Student: What surface does this antibody Fv cover?

Tutor: The target is a DUF4354 family protein from Entomomonas, and the patch spans strands, helices and an acidic C-terminal tail. Every structure and outcome here is computed, not measured.

Student: The target sequence is MKKIIVSGLGLLLATSVYAASPYDTVMVRSSQGELSAVSVANKAFYVKSFNVELINIGPKPVDLSKVCFKAYDDKGKEFKVDTIDEVFTTGILKAQGHIKSFIEFASEDDAVYNTQIVKLATDCD

The starting design is VH: QVQLTESGPGLVAPSQSLSITCTVSGFFRFAHRDHWVRQPPGKGLEWLVVIWSGGVTRYNSALKSRLSISKDNSKSQVFLKMNSLQTDDTAMYYCARGRSLLYWGQGTTLTVSS VL: DIELTQSPATLSVTPGDSVSLSCRASQSVDQFFHWYQQKSHESPRLLIKYASKLVSGIPSRFSGSGSGTDFTLSINSVETEDFGMYFCQQDDGDEYTFGGGTKLEIK

Predicted structure:
């Protein structure tokens, strides 16, 4: 299992591997990006951007329509994707291929600002 | 919290087009995918189409030539158009949200009859 | 196109019985497989996602098992509100597909 250490201005590289997942061959690297807040219909939403790279180290292509992304703080609290580049939602990640783009996560308070790591999951809603 | 509401014409003549709208409340910015599913009277569920929040679509291949899905994210609305209606298109039409379809509307009935 | 075959078509039981509903896929769908309940005149309700994960708010008497091609929905001690239709569904293929349904009815 690989862990990424948060440092400085919230820049973090994270990698993790989970046994028995059909997607264990996909490495996820993430670095923290901009913090922002928006008001929609008089309700504030807090947003944190990540730069995310997926690297398929396995021999088979991976269908990204079968996965989702979750961000976690240091206590393991999970946060939902707000905005995501379409390449991560329906693309095919070829064997030995890589995709790098942005993913933004949100919460109704500023708790999302504490997120440090982005992980790939197959339990999506 | 999250609510989906379908609205449509109810009764349509054969060969005409269906236009139905799904309005979603309680969600604003989260990435999502929305579906149309229909159910003829007394029969099972038939998936029609999905659209992701970013606009990518996938269609039931048997019906693709007659279906069109679109969306207006600013109004939280998803639109289904179906052309060349026949009587066997009579069904309850549902919108649903999620990868596993966690949220469902109440459905809107379409009757295709002369 | 992935076909899902549900069996039995109808299952007649007495409240308190424990039952299992079967769904078979024409090819592997891994764990990308879900179960829905539909009561008369209602919209479908998601019960089990990803083969075995109970959805929040669904009674613990419902459980799911299986992977690949063979899937089972189990109901421990059926209650009167459980009667209705049950549909399986997969989303591993290019298109989403539903099984034909199993009717759970009172004996």

How are residues numbered?

Tutor: Sequentially along each chain, not by an antibody scheme. Binder residues are marked VH or VL; all others are the target's. Each candidate is built on, and compared with, the incumbent, the best design so far.

Student: VH Phe28 rests against the target's Phe45. Would VH F28D be predicted to mature affinity?

Tutor: No, predicted affinity erodes, and no reliable pose emerges. A carboxylate is probably a poor partner for that aromatic ring.

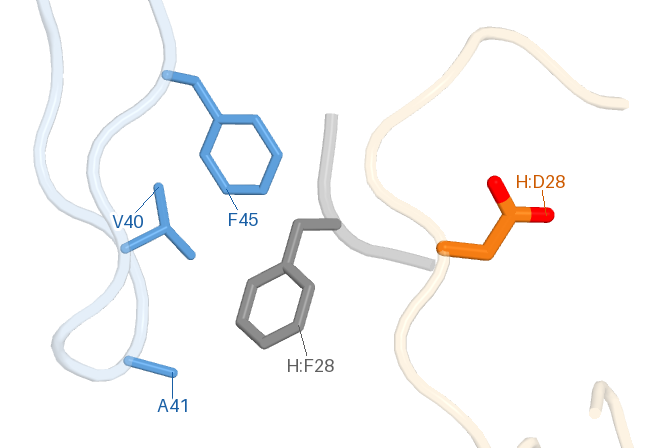
VH F28D near target Val40, Ala41 and Phe45, with the old side chain gray, the new one orange and target residues blue. Only one of the repeated predictions is pictured each time, with dashes for its possible hydrogen bonds; only those that persist from model to model count as bonds in the text.

Student: VH Trp52 leans on Thr90, and VL Asp92 grazes Lys66. True or false: VH W52Y + VL D92W would favor binding.

Tutor: False; it is expected to disfavor binding. The binder's placement is uncertain, and neither replacement can be blamed alone.

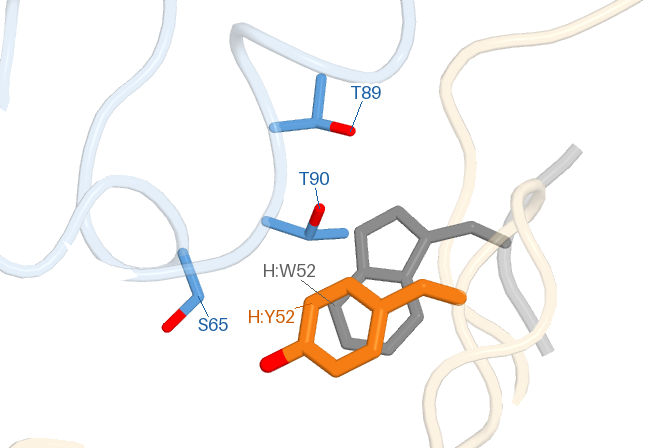
VH W52Y with target Ser65, Thr89 and Thr90.

Student: VL Gln31 has no steady partner. Is VH W52Y + VL Q31N + VL D92W worth synthesizing for tighter binding?

Tutor: No, it is predicted to bind worse. Adding VL Q31N does not rescue the pair, and there is again no dependable pose to interpret.

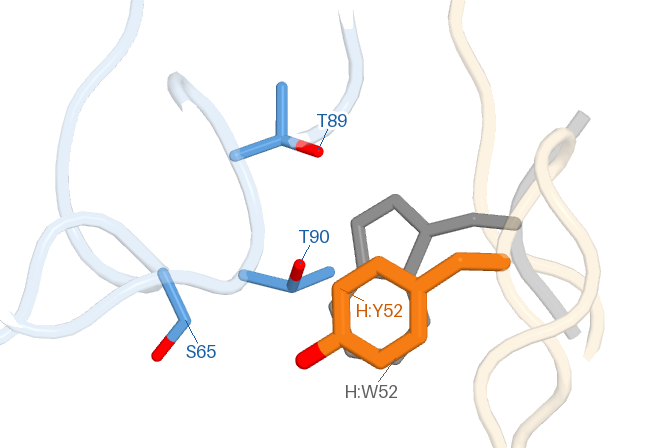
VH W52Y in this candidate, beside target Ser65, Thr89 and Thr90.

Student: VH Ala31 touches Val81, and their backbones hydrogen-bond. Would dropping VH A31F mean missing a better binder?

Tutor: Yes, modelled binding improves, making this the incumbent. VH Phe31 keeps those contacts, adds a backbone bond to Asp82, and reaches Ile84 and Thr89. The ring probably covers nonpolar surface that a methyl leaves exposed.

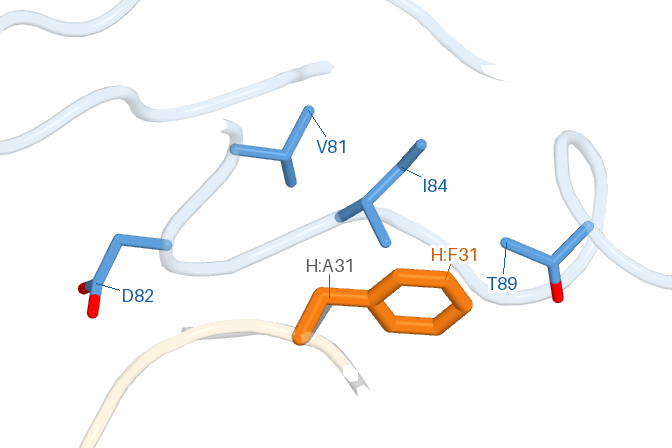
VH A31F with target Val81, Asp82, Ile84 and Thr89.

Student: VH Ser53 makes no lasting contact, while VH Arg99 lies against Lys66 and bonds to its backbone. Your verdict on VH S53Q + VH R99K: tighter, looser or the same?

Tutor: Tighter, by prediction, so both carry forward. VH Gln53 brushes Asp82, which VH Phe30 no longer touches. VH Lys99 contacts Lys66 and Cys124 and pairs backbones with Asp125. Engaging the tail may help, though neither replacement is isolated.

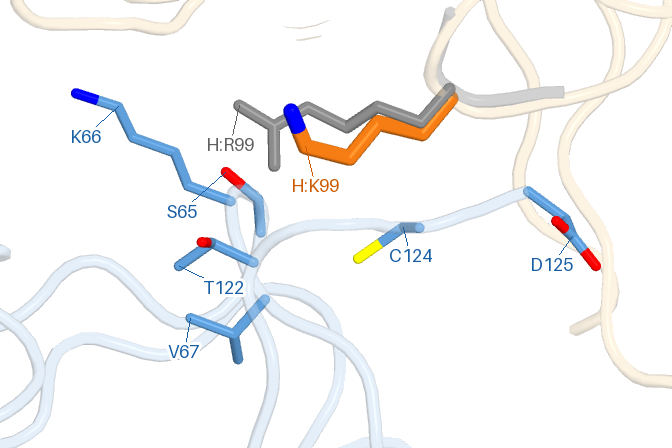
VH R99K with target Lys66, Cys124 and Asp125.

Student: VH Phe31 covers Val81, Ile84 and Thr89, and VH Val56 meets Thr90. Would VH F31S + VH V56S mature affinity?

Tutor: No, computed affinity falls. VH Ser56 keeps Thr90 and hydrogen-bonds to Glu86, but VH Ser31 retains only Val81. Losing the ring plausibly outweighs the polar gains.

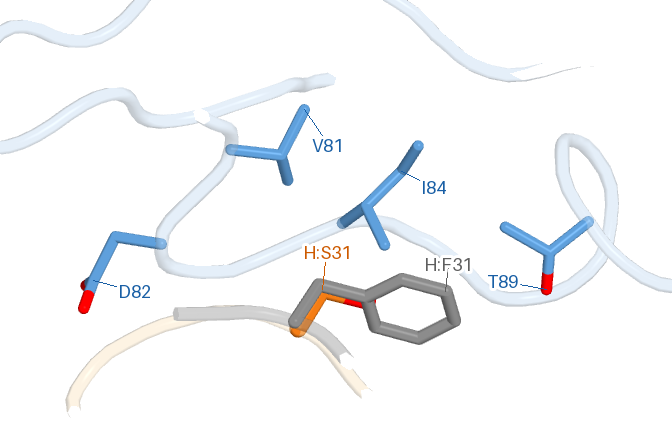
VH F31S with target Val81, Ile84 and Thr89.

Student: VH Arg29 forms a salt bridge with Asp82, VH Arg58 skims Thr90, and VH Gly98 skims Asp125. True or false: VH R29K + VH R58V + VH G98Y would favor binding.

Tutor: False; predicted binding is far worse. Without a trustworthy pose, a disturbed salt bridge or crowding by tyrosine remains a guess.

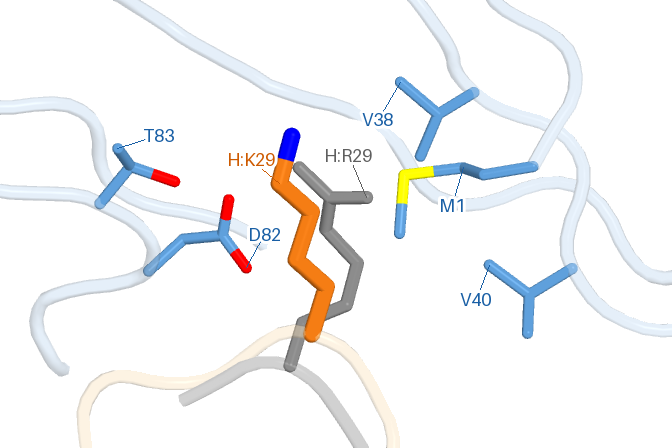
VH R29K with target Val38, Val40 and Asp82.

Student: VL Asp92 now holds Lys66 by a salt bridge and a backbone hydrogen bond, VL Ser52 has no partner, and VH Phe31 sits as before. Is VH F31V + VL S52T + VL D92W worth making?

Tutor: No, expect weaker binding. VL Trp92 trades the salt bridge for contact with Pro22, and VL Thr52 stays unengaged. VH Val31 loses Ile84, Thr89 and the backbone bond to Val81, which may explain the decline.

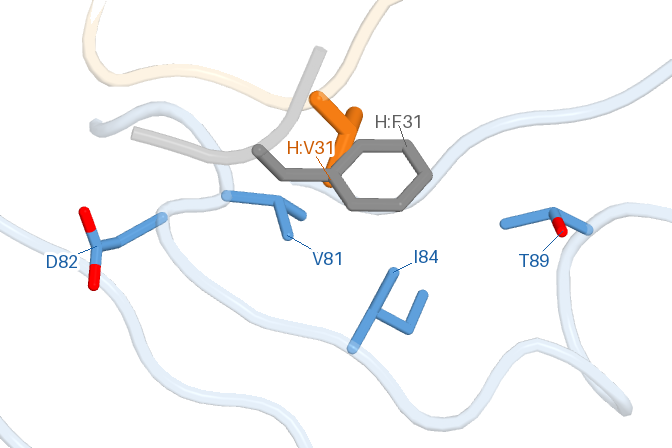
VH F31V with target Val81, Ile84 and Thr89.

Student: VH Gln53 brushes Asp82, VL Asp92 still holds Lys66, and VL Asp94 lacks a stable contact. Would skipping VH Q53P + VL D92W + VL D94T forfeit a better binder?

Tutor: Yes, it is predicted to bind better and becomes the incumbent. VL Trp92 rests on Pro22, VL Thr94 grazes Asp63 and Lys66, and VH Pro53 grazes Glu86. Nearby, VH Trp52 gains a hydrogen bond to Thr89, the VH Gly54 backbone gains one to Glu86, and VH Phe31 reaches Glu86 too. Proline may settle CDR-H2 into a useful shape, but the credit belongs to the trio.

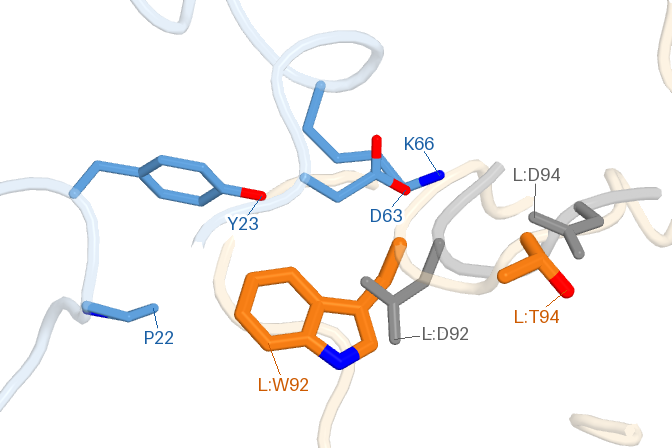
VL D92W + VL D94T with target Pro22, Tyr23, Asp63 and Lys66.

Student: VH Phe31 spans Val81, Ile84, Glu86 and Thr89, and VH Arg33 bonds to the Ser65 backbone. Is VH F31A + VH R33V tighter, looser or the same?

Tutor: Looser, as modelled. VH Ala31 reaches only Val81 and Asp82, VH Val33 disengages, and the new CDR-H2 bonds to Thr89 and Glu86 vanish. Both shorter side chains may contribute.

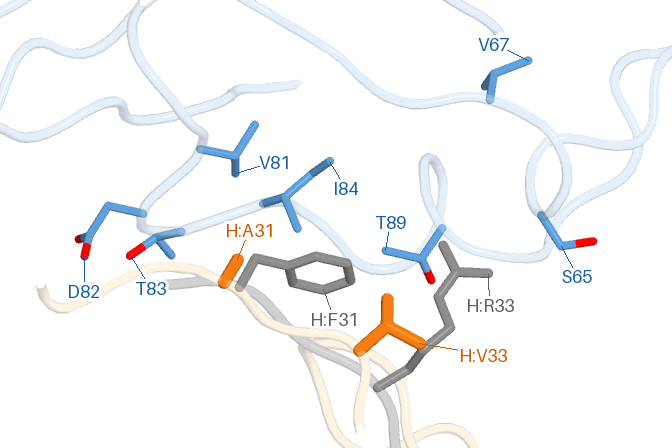
VH F31A + VH R33V with target Ser65, Val81, Ile84 and Thr89.

Student: VH Gly55 only just reaches Glu86. Would VH G55R count as affinity-maturing?

Tutor: No, predicted affinity drops sharply. Arginine forms no salt bridge with Glu86, while VH Phe31 loses that residue and VH Trp52 loses a bond to Thr89. The loop may need glycine's backbone freedom.

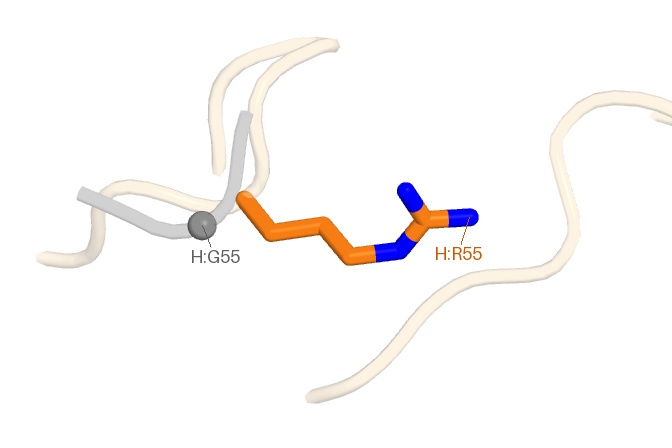
VH G55R, with no target residue close enough to draw.

Student: VH Arg58 pairs with Asp63 and bonds to Ser65. VH Lys99 contacts Lys66, Cys124 and Asp125, and framework VL Lys49 forms salt bridges with Asp123 and Asp125. True or false: VH R58N + VH K99Y + VL K49H would favor binding.

Tutor: False; computed binding is much worse, with no convincing pose. Removing positive charges that face aspartates is a likely cause, though their individual shares are unknown.

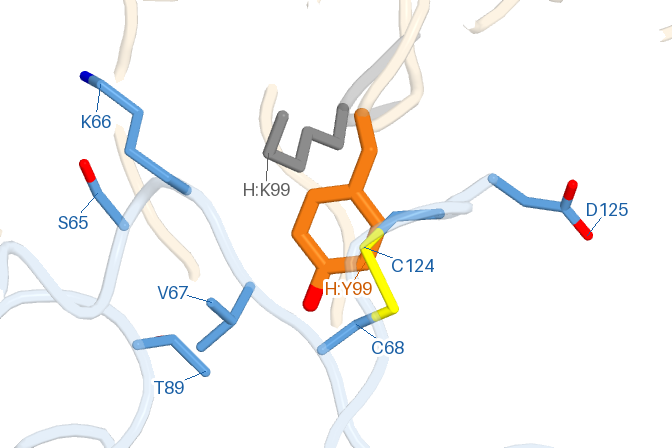
VH K99Y laid onto the earlier design's pose, with target Lys66, Cys124 and Asp125.

Student: VH Phe30 touches Lys80 and Ala106, VH Phe31 covers its usual patch, and VH Trp52 contacts Ser65 and Thr90 while bonding to Thr89. Is VH F30L + VH F31A + VH W52F worth synthesizing?

Tutor: No, it is expected to bind far worse. VH Leu30 shifts to Asp82, VH Ala31 contacts only Val81 and Asp82, and VH Phe52 loses Thr89. Shrinking these aromatics probably costs both packing and hydrogen bonding.

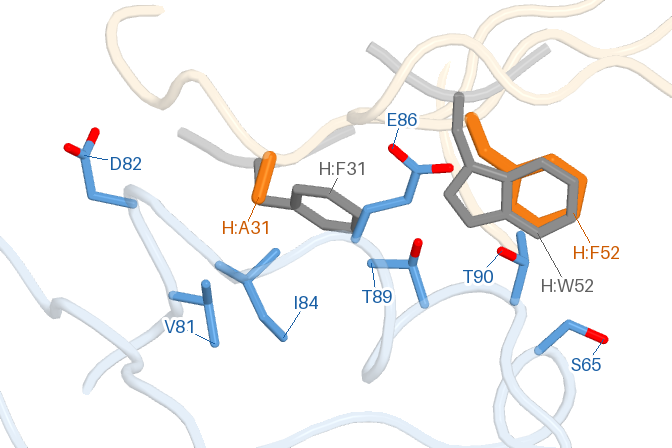
VH F31A + VH W52F with target Val81, Ile84, Thr89 and Thr90.

Student: VH Arg29 now merely skims Val40 and Asp82, while VH Arg33 bonds to the Ser65 backbone. Would omitting VH R29K + VH R33Y mean missing a better binder?

Tutor: No, predicted binding declines steeply. The binder adopts a different pose, with VH Lys29 unengaged and VH Tyr33 against Val38. One or both arginines may help orient it.

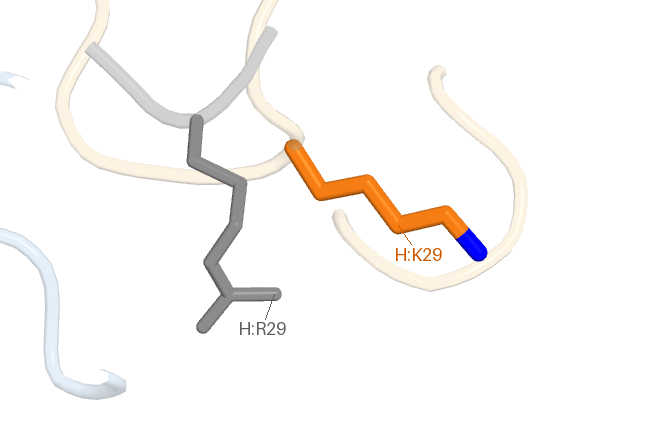
VH R29K with the old binder laid onto the new pose and no target residue near enough to draw.

Student: VH Trp52 lies against Ser65 and Thr90 and bonds to Thr89's backbone and side chain. Your verdict on VH W52F alone?

Tutor: Much looser, by prediction. Phenylalanine keeps Ser65 and Thr90 but loses the Thr89 bonds, and VH Phe31 slips off Glu86. The indole's shape and well-placed NH probably matter, which also fits the earlier candidates with tyrosine here.

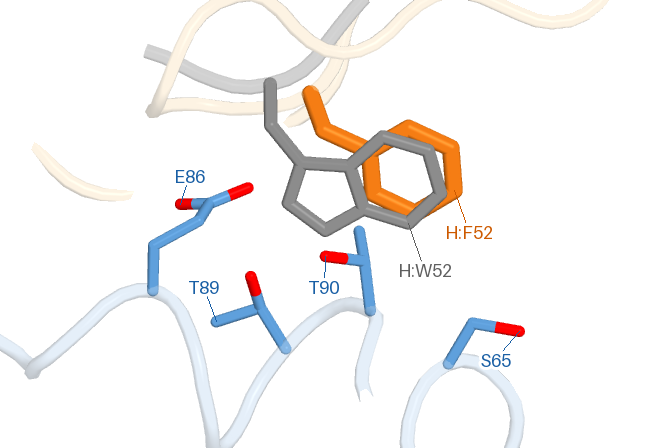
VH W52F with target Ser65, Glu86, Thr89 and Thr90.

Student: Which design is best overall?

Tutor: The one carrying VH A31F + VH S53P + VH R99K + VL D92W + VL D94T. It is predicted to bind far better than the start, with moderate confidence in its interface. Its sequence is VH: QVQLTESGPGLVAPSQSLSITCTVSGFFRFFHRDHWVRQPPGKGLEWLVVIWPGGVTRYNSALKSRLSISKDNSKSQVFLKMNSLQTDDTAMYYCARGKSLLYWGQGTTLTVSS VL: DIELTQSPATLSVTPGDSVSLSCRASQSVDQFFHWYQQKSHESPRLLIKYASKLVSGIPSRFSGSGSGTDFTLSINSVETEDFGMYFCQQDWGTEYTFGGGTKLEIK

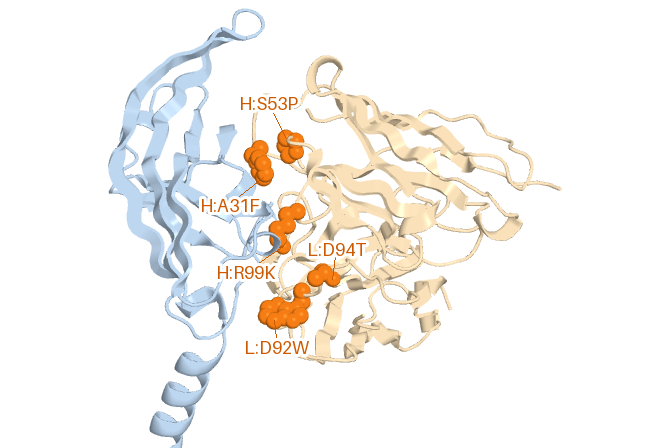
The final complex, with the target pale blue, the binder pale orange and side chains that differ from the start as orange spheres.

Student: What does this target want from a binder?

Tutor: The predictions most clearly favor phenylalanine at VH 31 over Val81, Ile84 and Thr89, tryptophan at VH 52 bonding to Thr89, and glycine at VH 55. With support only from combined replacements, they also favor positive side chains at VH 58 facing Asp63 and at VH 99 and VL 49 facing the acidic tail, arginine at VH 33, proline at VH 53, and tryptophan at VL 92 beside threonine at VL 94. They discourage shrinking the central aromatics, stripping those positive charges, or trading that loop glycine for arginine just because an acid lies nearby.